Our starting design is a nanobody that sits against the strands and loops near the N-terminus of its target, a polymer-forming cytoskeletal protein from Deferribacterales. Every structure and binding effect I describe is computed, and none has been measured.

Here is the target: MKGKDNNSIDAFLGKNTSFNGTLIFDGLVRIDGNFEGNIKTPDTLVIAGSGNVKAEIEAGDVKISGRFDGVISAKEKVELYKPAYVTGTINTPIFKVEEGVVFNGNCSMGGNSAKTIVTGKEEE

And here is the starting nanobody: EVQLAESGGGLVEPGGSLRLSCAASGRISRLISMGWGRQAPGKQRELVATISTSGIAIYVDSVKGRFTISRDNAKNTVYLQMNSLKPEDTAVYYCNANDLKRGGESDSSWGQGTQVTVSS

Co-folded model of the target and the binder:
Amino acid sequence: MKGKDNNSIDAFLGKNTSFNGTLIFDGLVRIDGNFEGNIKTPDTLVIAGSGNVKAEIEAGDVKISGRFDGVISAKEKVELYKPAYVTGTINTPIFKVEEGVVFNGNCSMGGNSAKTIVTGKEEE
Amino acid sequence: EVQLAESGGGLVEPGGSLRLSCAASGRISRLISMGWGRQAPGKQRELVATISTSGIAIYVDSVKGRFTISRDNAKNTVYLQMNSLKPEDTAVYYCNANDLKRGGESDSSWGQGTQVTVSS
Repeated sequence: MKGKDNNSIDAFLGKNTSFNGTLIFDGLVRIDGNFEGNIKTPDTLVIAGSGNVKAEIEAGDVKISGRFDGVISAKEKVELYKPAYVTGTINTPIFKVEEGVVFNGNCSMGGNSAKTIVTGKEEE
Repeated sequence: EVQLAESGGGLVEPGGSLRLSCAASGRISRLISMGWGRQAPGKQRELVATISTSGIAIYVDSVKGRFTISRDNAKNTVYLQMNSLKPEDTAVYYCNANDLKRGGESDSSWGQGTQVTVSS
């Protein structure tokens, strides 16, 4: 099994850069700089502590330690880690927020009563 | 520290071409991306193009179809082929390298810059 150090970053926007546009990539997308626009990946998006993102995001997972403003649609989960500062709308089945994070907005967790709420784990 | 040495700038007529190169050296852990930014007088530095070790390139819209980024991973060197140059491309072009440290933090380094001037 080949070692995948640091989760094999496939697309990367570095610190002290600014980008305005659309990023559509498979795999892990990591943003350490300033981004405005749209991001789409079936896998993971990471916004690092130095990141400042204003965007519409479609992703599998989203992990945020930096600043975000906009709309997130995540198919699996969104995790906010300190010192994240997040505003806007989050649609995700699982939303985890670390102590000390600022979140000012709305979250929809797909939670119609048709969803079996007693299942905190994978049922299938 | 990552050290960056740019070359290839100069004065060129509109419609002309230039090729920039940049080699990274020094204390490198894992170069996950290299690229180019540019700064015109009175403006903030903006990204031009970046390329990951997997060869995935990102370009700003204003240079798409005119600029091509490539890298030689064995030499830690990035190139920017600039075709169909316009006066609006006039700027100092800075090489960028992003080195991923063992703790997961990235370290972004910038070169001293090379002047590109597009003028008749």

Numbering runs sequentially along each chain, with no antibody scheme. The binder's I32, S33 and N98 gather around target F12. Binder L47, I58 and V60 lie against target F19, with I58 also reaching L23 and F25. In CDR2, I56 rests on target D10 and F25, and S52 hydrogen-bonds to the D10 backbone. In CDR3, G104, E105, S106 and S108 make polar contacts among target K15, R30 and D32, while framework W110 leans on target T17.

Each step starts from the best design so far, which I call the working design. We begin with S33F, in CDR1, where the serine rests against target F12. Relative to the working design, this greatly weakens the predicted association. No reliable pose emerges, probably because a second aromatic ring has no room beside F12, so we keep serine.

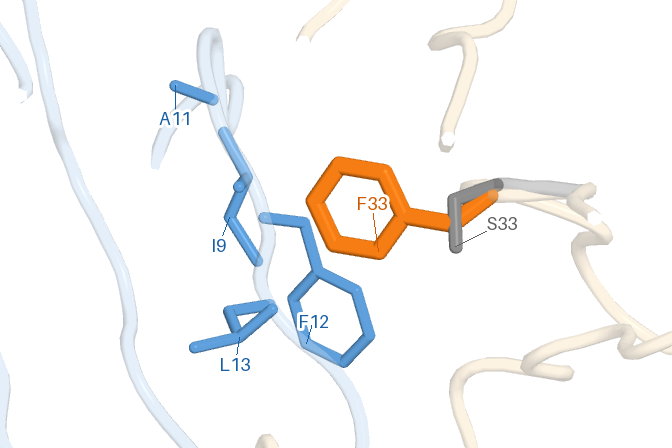
S33F laid onto the earlier pose near target I9, A11, F12 and L13, with the old side chain gray, the new one orange and target residues blue. Only one of the repeated predictions is pictured each time, with dashes for its possible hydrogen bonds; the text goes by what most predictions agree on, which may be fewer bonds.

Next comes R30Y/S52D. The binder's R30, in CDR1, has no steady partner, while S52 bonds to the backbone of target D10. Modelled engagement is sharply reduced, and the binder's placement becomes uncertain. An aspartate may be repelled by acidic D10, although we cannot separate the two replacements. Both are dropped.

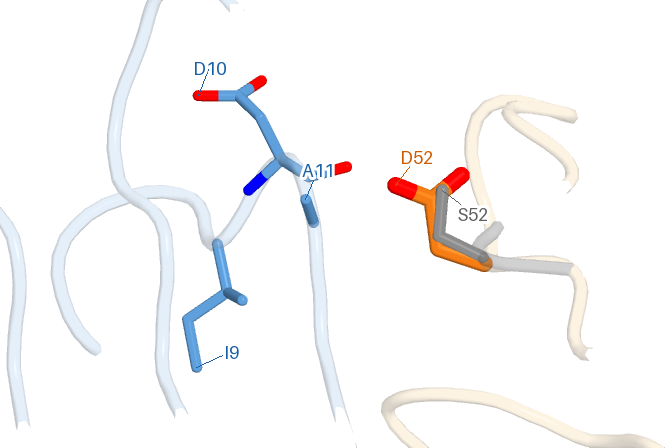
S52D on the earlier pose, beside target I9, D10 and A11.

Now we return to the serine against target F12, with S33A. This helps predicted binding, and it enters the working design. Alanine keeps the F12 contact, and binder S54 gains a hydrogen bond to target D10. Taken with the phenylalanine result, this suggests a tight spot where a small nonpolar group suits the ring better than a hydroxyl does.

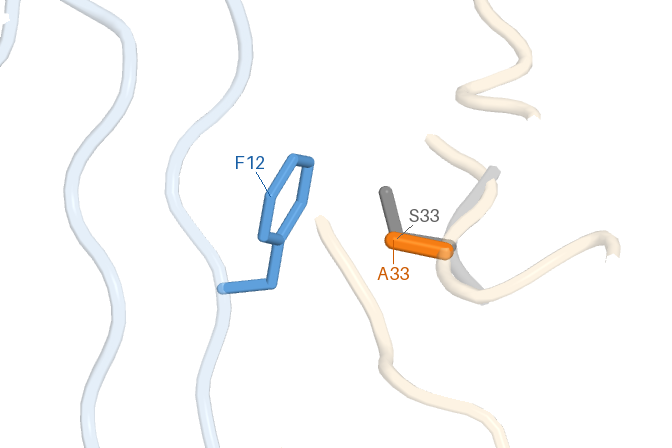
S33A beside target F12.

S108G changes a CDR3 serine that now only grazes target K15. With the working design as the baseline, computed affinity falls steeply, and no dependable pose remains. So light a contact hardly explains the loss; perhaps glycine makes the loop too flexible. The serine stays.

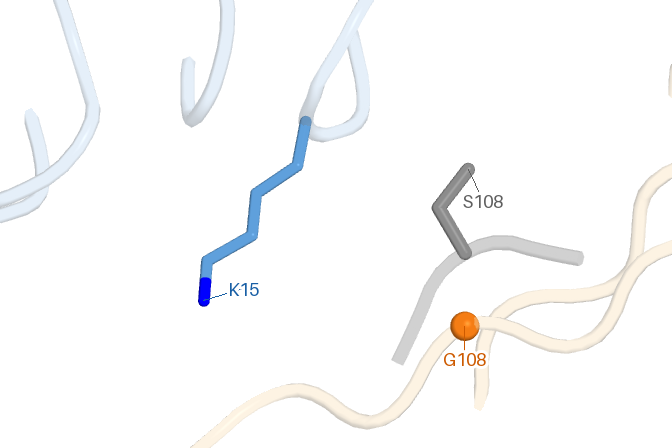
S108G beside target K15.

S54M/G104H alters two loops. In CDR2, S54 hydrogen-bonds to target D10, and in CDR3 the G104 backbone bonds to target R30. The variant is expected to be far less able to bind, and we discard it. It has no clear placement. Methionine cannot stand in for a hydroxyl, and histidine may disfavor a backbone shape that glycine allows, so either could be responsible.

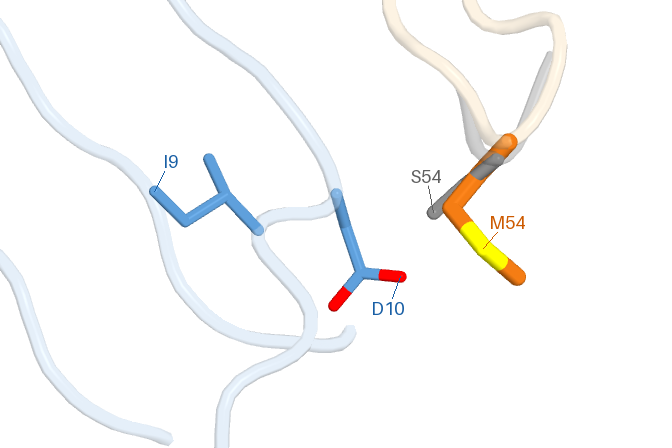
S54M near target I9 and D10.

S106D/S108Q lies wholly in CDR3. S106 bonds through its backbone to target K15 and also hydrogen-bonds to target D32, while S108 brushes K15. The prediction marks this pair as strongly affinity-reducing, with no settled pose. I suspect the carboxylate placed beside D32, but glutamine may contribute too. Neither is kept.

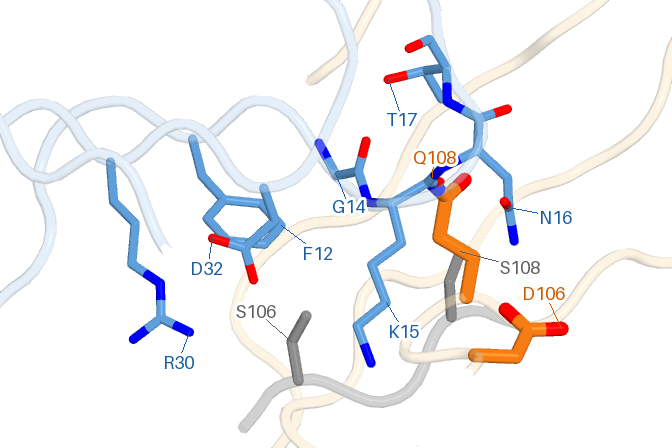
S106D/S108Q on the earlier pose, with target residues including K15, N16, R30 and D32.

T50L replaces a CDR2 threonine that lightly touches target F12. The modelled association is much weaker than the working design's, so threonine remains. The complex is too uncertain to show new contacts, but the longer leucine plausibly crowds the space around F12.

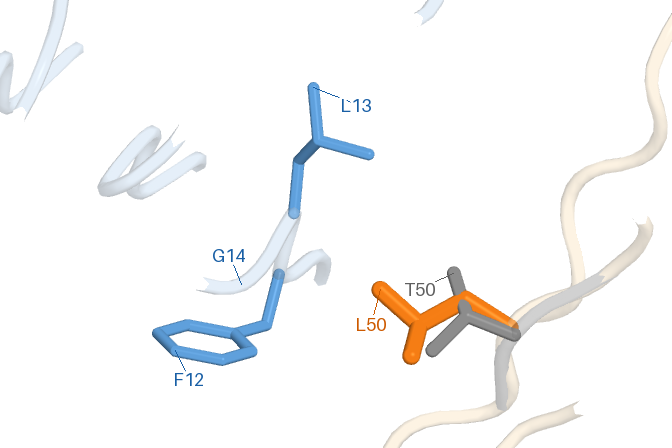
T50L on the earlier pose, near target F12, L13 and G14.

Further along CDR2, Y59W changes a tyrosine with only a glancing contact to target F19. Predicted engagement is reduced, though less drastically, and we pass it over. Tryptophan grazes F19 just as tyrosine does, so the contacts do not explain the difference.

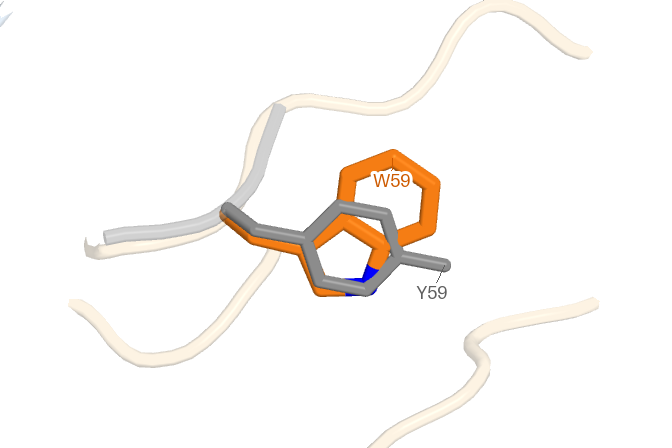
Y59W, with no target residue close enough to be drawn.

In N98D/G104T, both in CDR3, the asparagine lies against target F12 and the glycine makes its backbone bond to target R30. The pair badly hurts computed binding and is set aside. No trustworthy pose comes out. A charge beside the aromatic ring could be costly, and so could a branched residue in place of glycine.

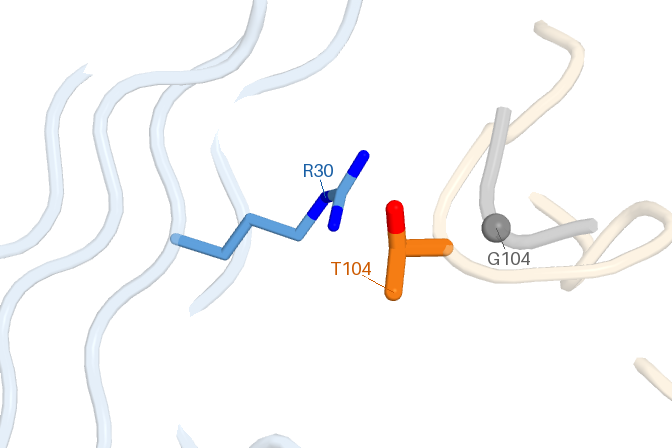
G104T beside target R30.

S52K/L100D takes the serine bonded to the backbone of target D10, along with a CDR3 leucine that skims target I9 and R30. Against the working design, it lowers predicted affinity greatly and leaves the pose unresolved. Lysine may be too long for the serine's close hydrogen bond, or the leucine may matter more than its contacts suggest. We keep neither replacement.

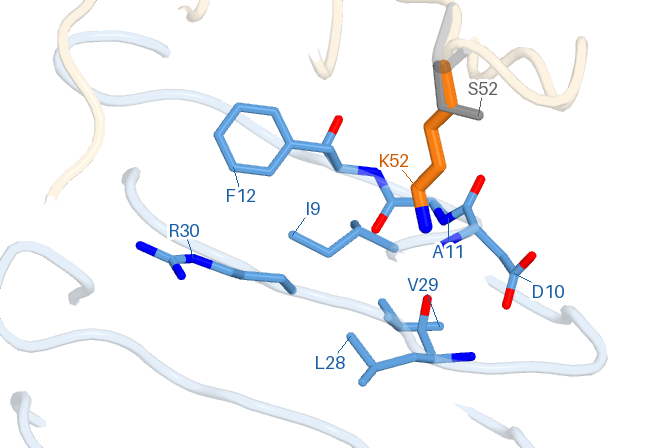
S52K on the earlier pose, with target residues including I9, D10, F12 and R30.

S106N changes only the serine that links to target K15 and D32. We expect this variant to be much less able to bind, and it goes no further. It finds no convincing placement. Since asparagine is neutral and can still hydrogen-bond, the likely problem is its size or geometry.

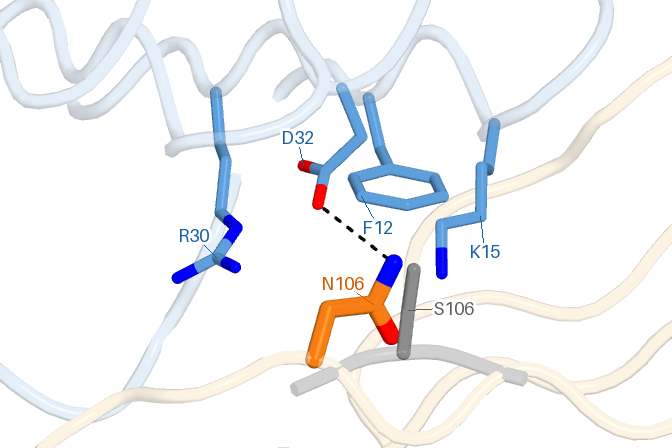
S106N among target F12, K15, R30 and D32.

Then comes S106D by itself, replacing the same partner of target K15 and D32. It is computed to be strongly affinity-reducing, again without a reliable pose, and serine is retained. Aspartate therefore does harm without S108Q. Repulsion from D32 may add to the trouble, but the asparagine result suggests that charge is only part of it.

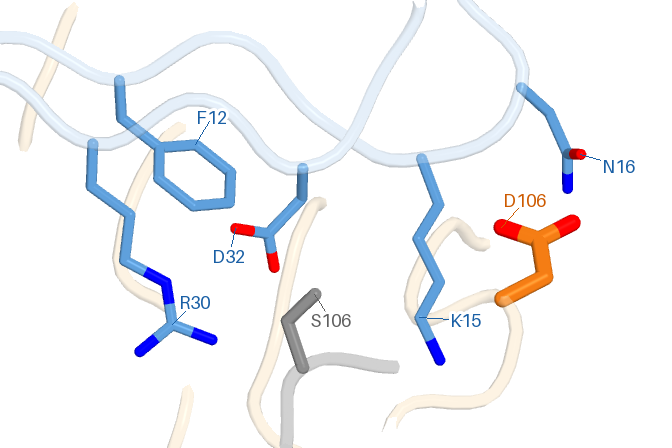
S106D on the earlier pose, with target residues including K15, R30 and D32.

I58L/S106L combines that serine's position with the CDR2 isoleucine lying on target F19, L23 and F25. Predicted association weakens severely relative to the working design, and both are dropped. No pose is well defined. Leucine at 106 cannot form a side-chain bond to target D32, which may be enough, so we learn little about I58L itself.

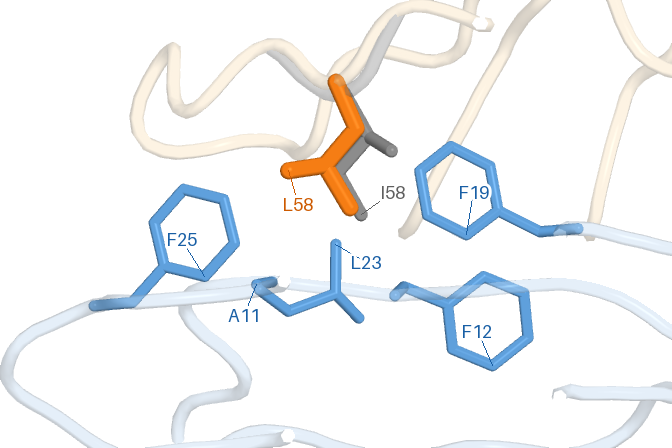
I58L on the earlier pose, with target residues including F19, L23 and F25.

Y59M revisits the tyrosine at the fringe of target F19. Modelled engagement improves, and M59 joins A33 in the working design. Methionine still only brushes F19, but binder I56 gains contact with target A11, while binder R30 loses a hydrogen bond it had picked up to the backbone of target N7. Given the tryptophan result, a slimmer, flexible side chain may let CDR2 settle better, though the direct contacts offer no explanation.

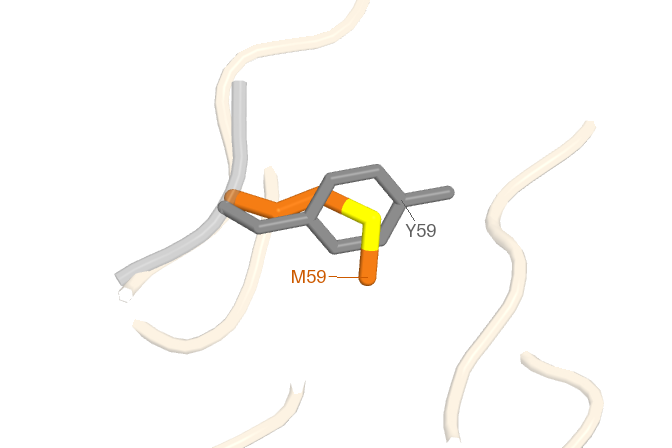
Y59M, with no target residue near enough to appear.

N98I replaces the CDR3 asparagine resting on target F12. This hurts predicted binding considerably, and asparagine stays. With no credible pose to inspect, I can only infer that a branched, nonpolar side chain fits poorly here, or that the amide has a polar role to play.

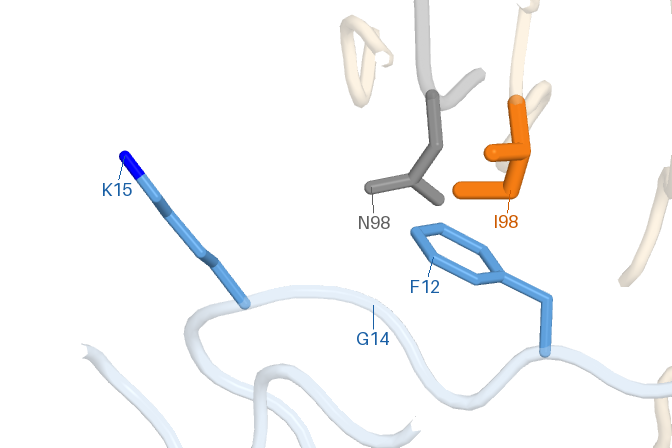
N98I near target F12, G14 and K15.

S54K/S108D changes two serines: S54 now bonds to the backbone of target D10, and S108 just reaches target K15. Affinity is predicted to rise above the working design's, and we carry both forward. K54 lies against target D10, forms a salt bridge with it and bonds to the backbone of target S8. D108 nestles against target K15 and N16 and hydrogen-bonds to N16.

Elsewhere, binder R30 regains its bond to target N7, binder I58 reaches target L13, and binder N98 bonds to the backbone of target K15. Each new charge sits near an opposite one, which probably helps, but we cannot credit either replacement alone.

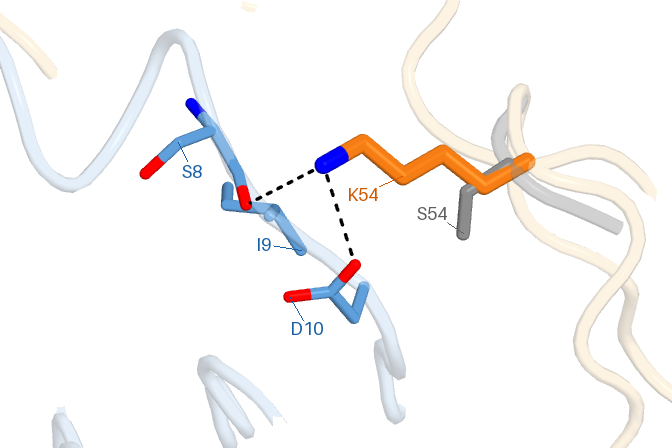
S54K beside target S8, I9 and D10.

In I58N/E105G, the isoleucine covers target L13, F19, L23 and F25, while the CDR3 glutamate by now only skims target R30. The variant is predicted to be far less able to bind, and we leave it behind. Its placement is uncertain. Asparagine probably suits that hydrophobic patch poorly, and glycine may also loosen CDR3.

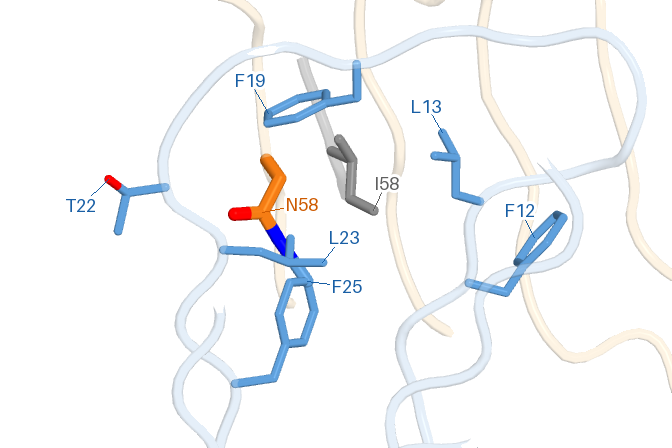
I58N with target residues including L13, F19, L23 and F25.

T50F/S106K changes the threonine grazing target F12 and the serine bonded to target K15 and D32. The calculation classes it as heavily affinity-reducing, with no secure pose, and the working design stands. Both replacements add bulk where smaller increases already fare badly, so crowding at either site is plausible.

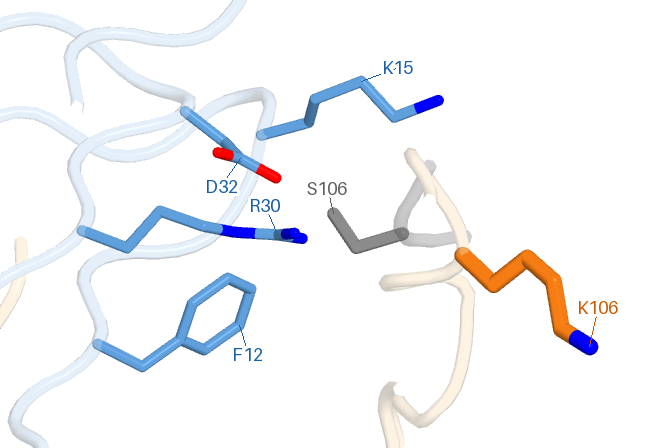
S106K among target F12, K15, R30 and D32.

The best design overall is therefore S33A/S54K/Y59M/S108D. It is predicted to bind far better than the start, and its interface is modelled with confidence.

Here is its sequence: EVQLAESGGGLVEPGGSLRLSCAASGRISRLIAMGWGRQAPGKQRELVATISTKGIAIMVDSVKGRFTISRDNAKNTVYLQMNSLKPEDTAVYYCNANDLKRGGESDDSWGQGTQVTVSS

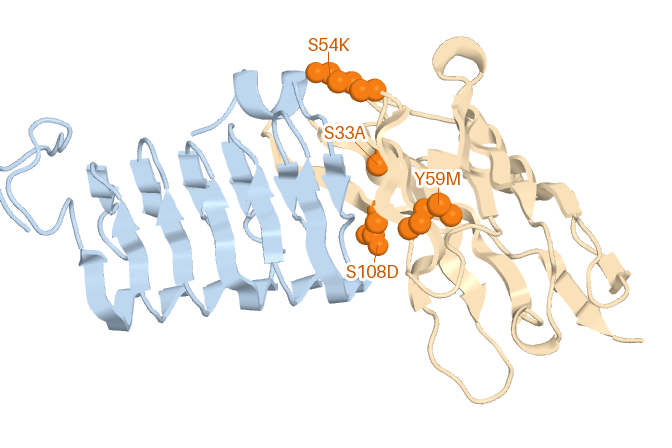
The whole final complex, with the target pale blue, the binder pale orange and the side chains of S33A/S54K/Y59M/S108D as orange spheres.

So what does this target want from a binder? The predictions favor a close fit at two hydrophobic sites. Target F12 is held by binder I32, A33 and N98, with a small nonpolar side chain preferred at 33, asparagine at 98 and threonine nearby at 50. The target's L13, F19, L23 and F25 patch is covered by hydrophobic binder I58, flanked by L47, I56 and V60. At neighboring position 59, methionine does better than either aromatic residue.

Around those sites, the predictions favor precise polar contacts. Keep binder S106 against target K15 and D32. Keep S52 and G104 as well, although that evidence comes only from paired replacements. Lysine at 54 and aspartate at 108 are favored as a pair, facing target D10 on one side and K15 and N16 on the other. They argue against bulk at 33 or 50, larger side chains at 106, isoleucine at 98, glycine at 108 and, more tentatively, a polar residue at 58.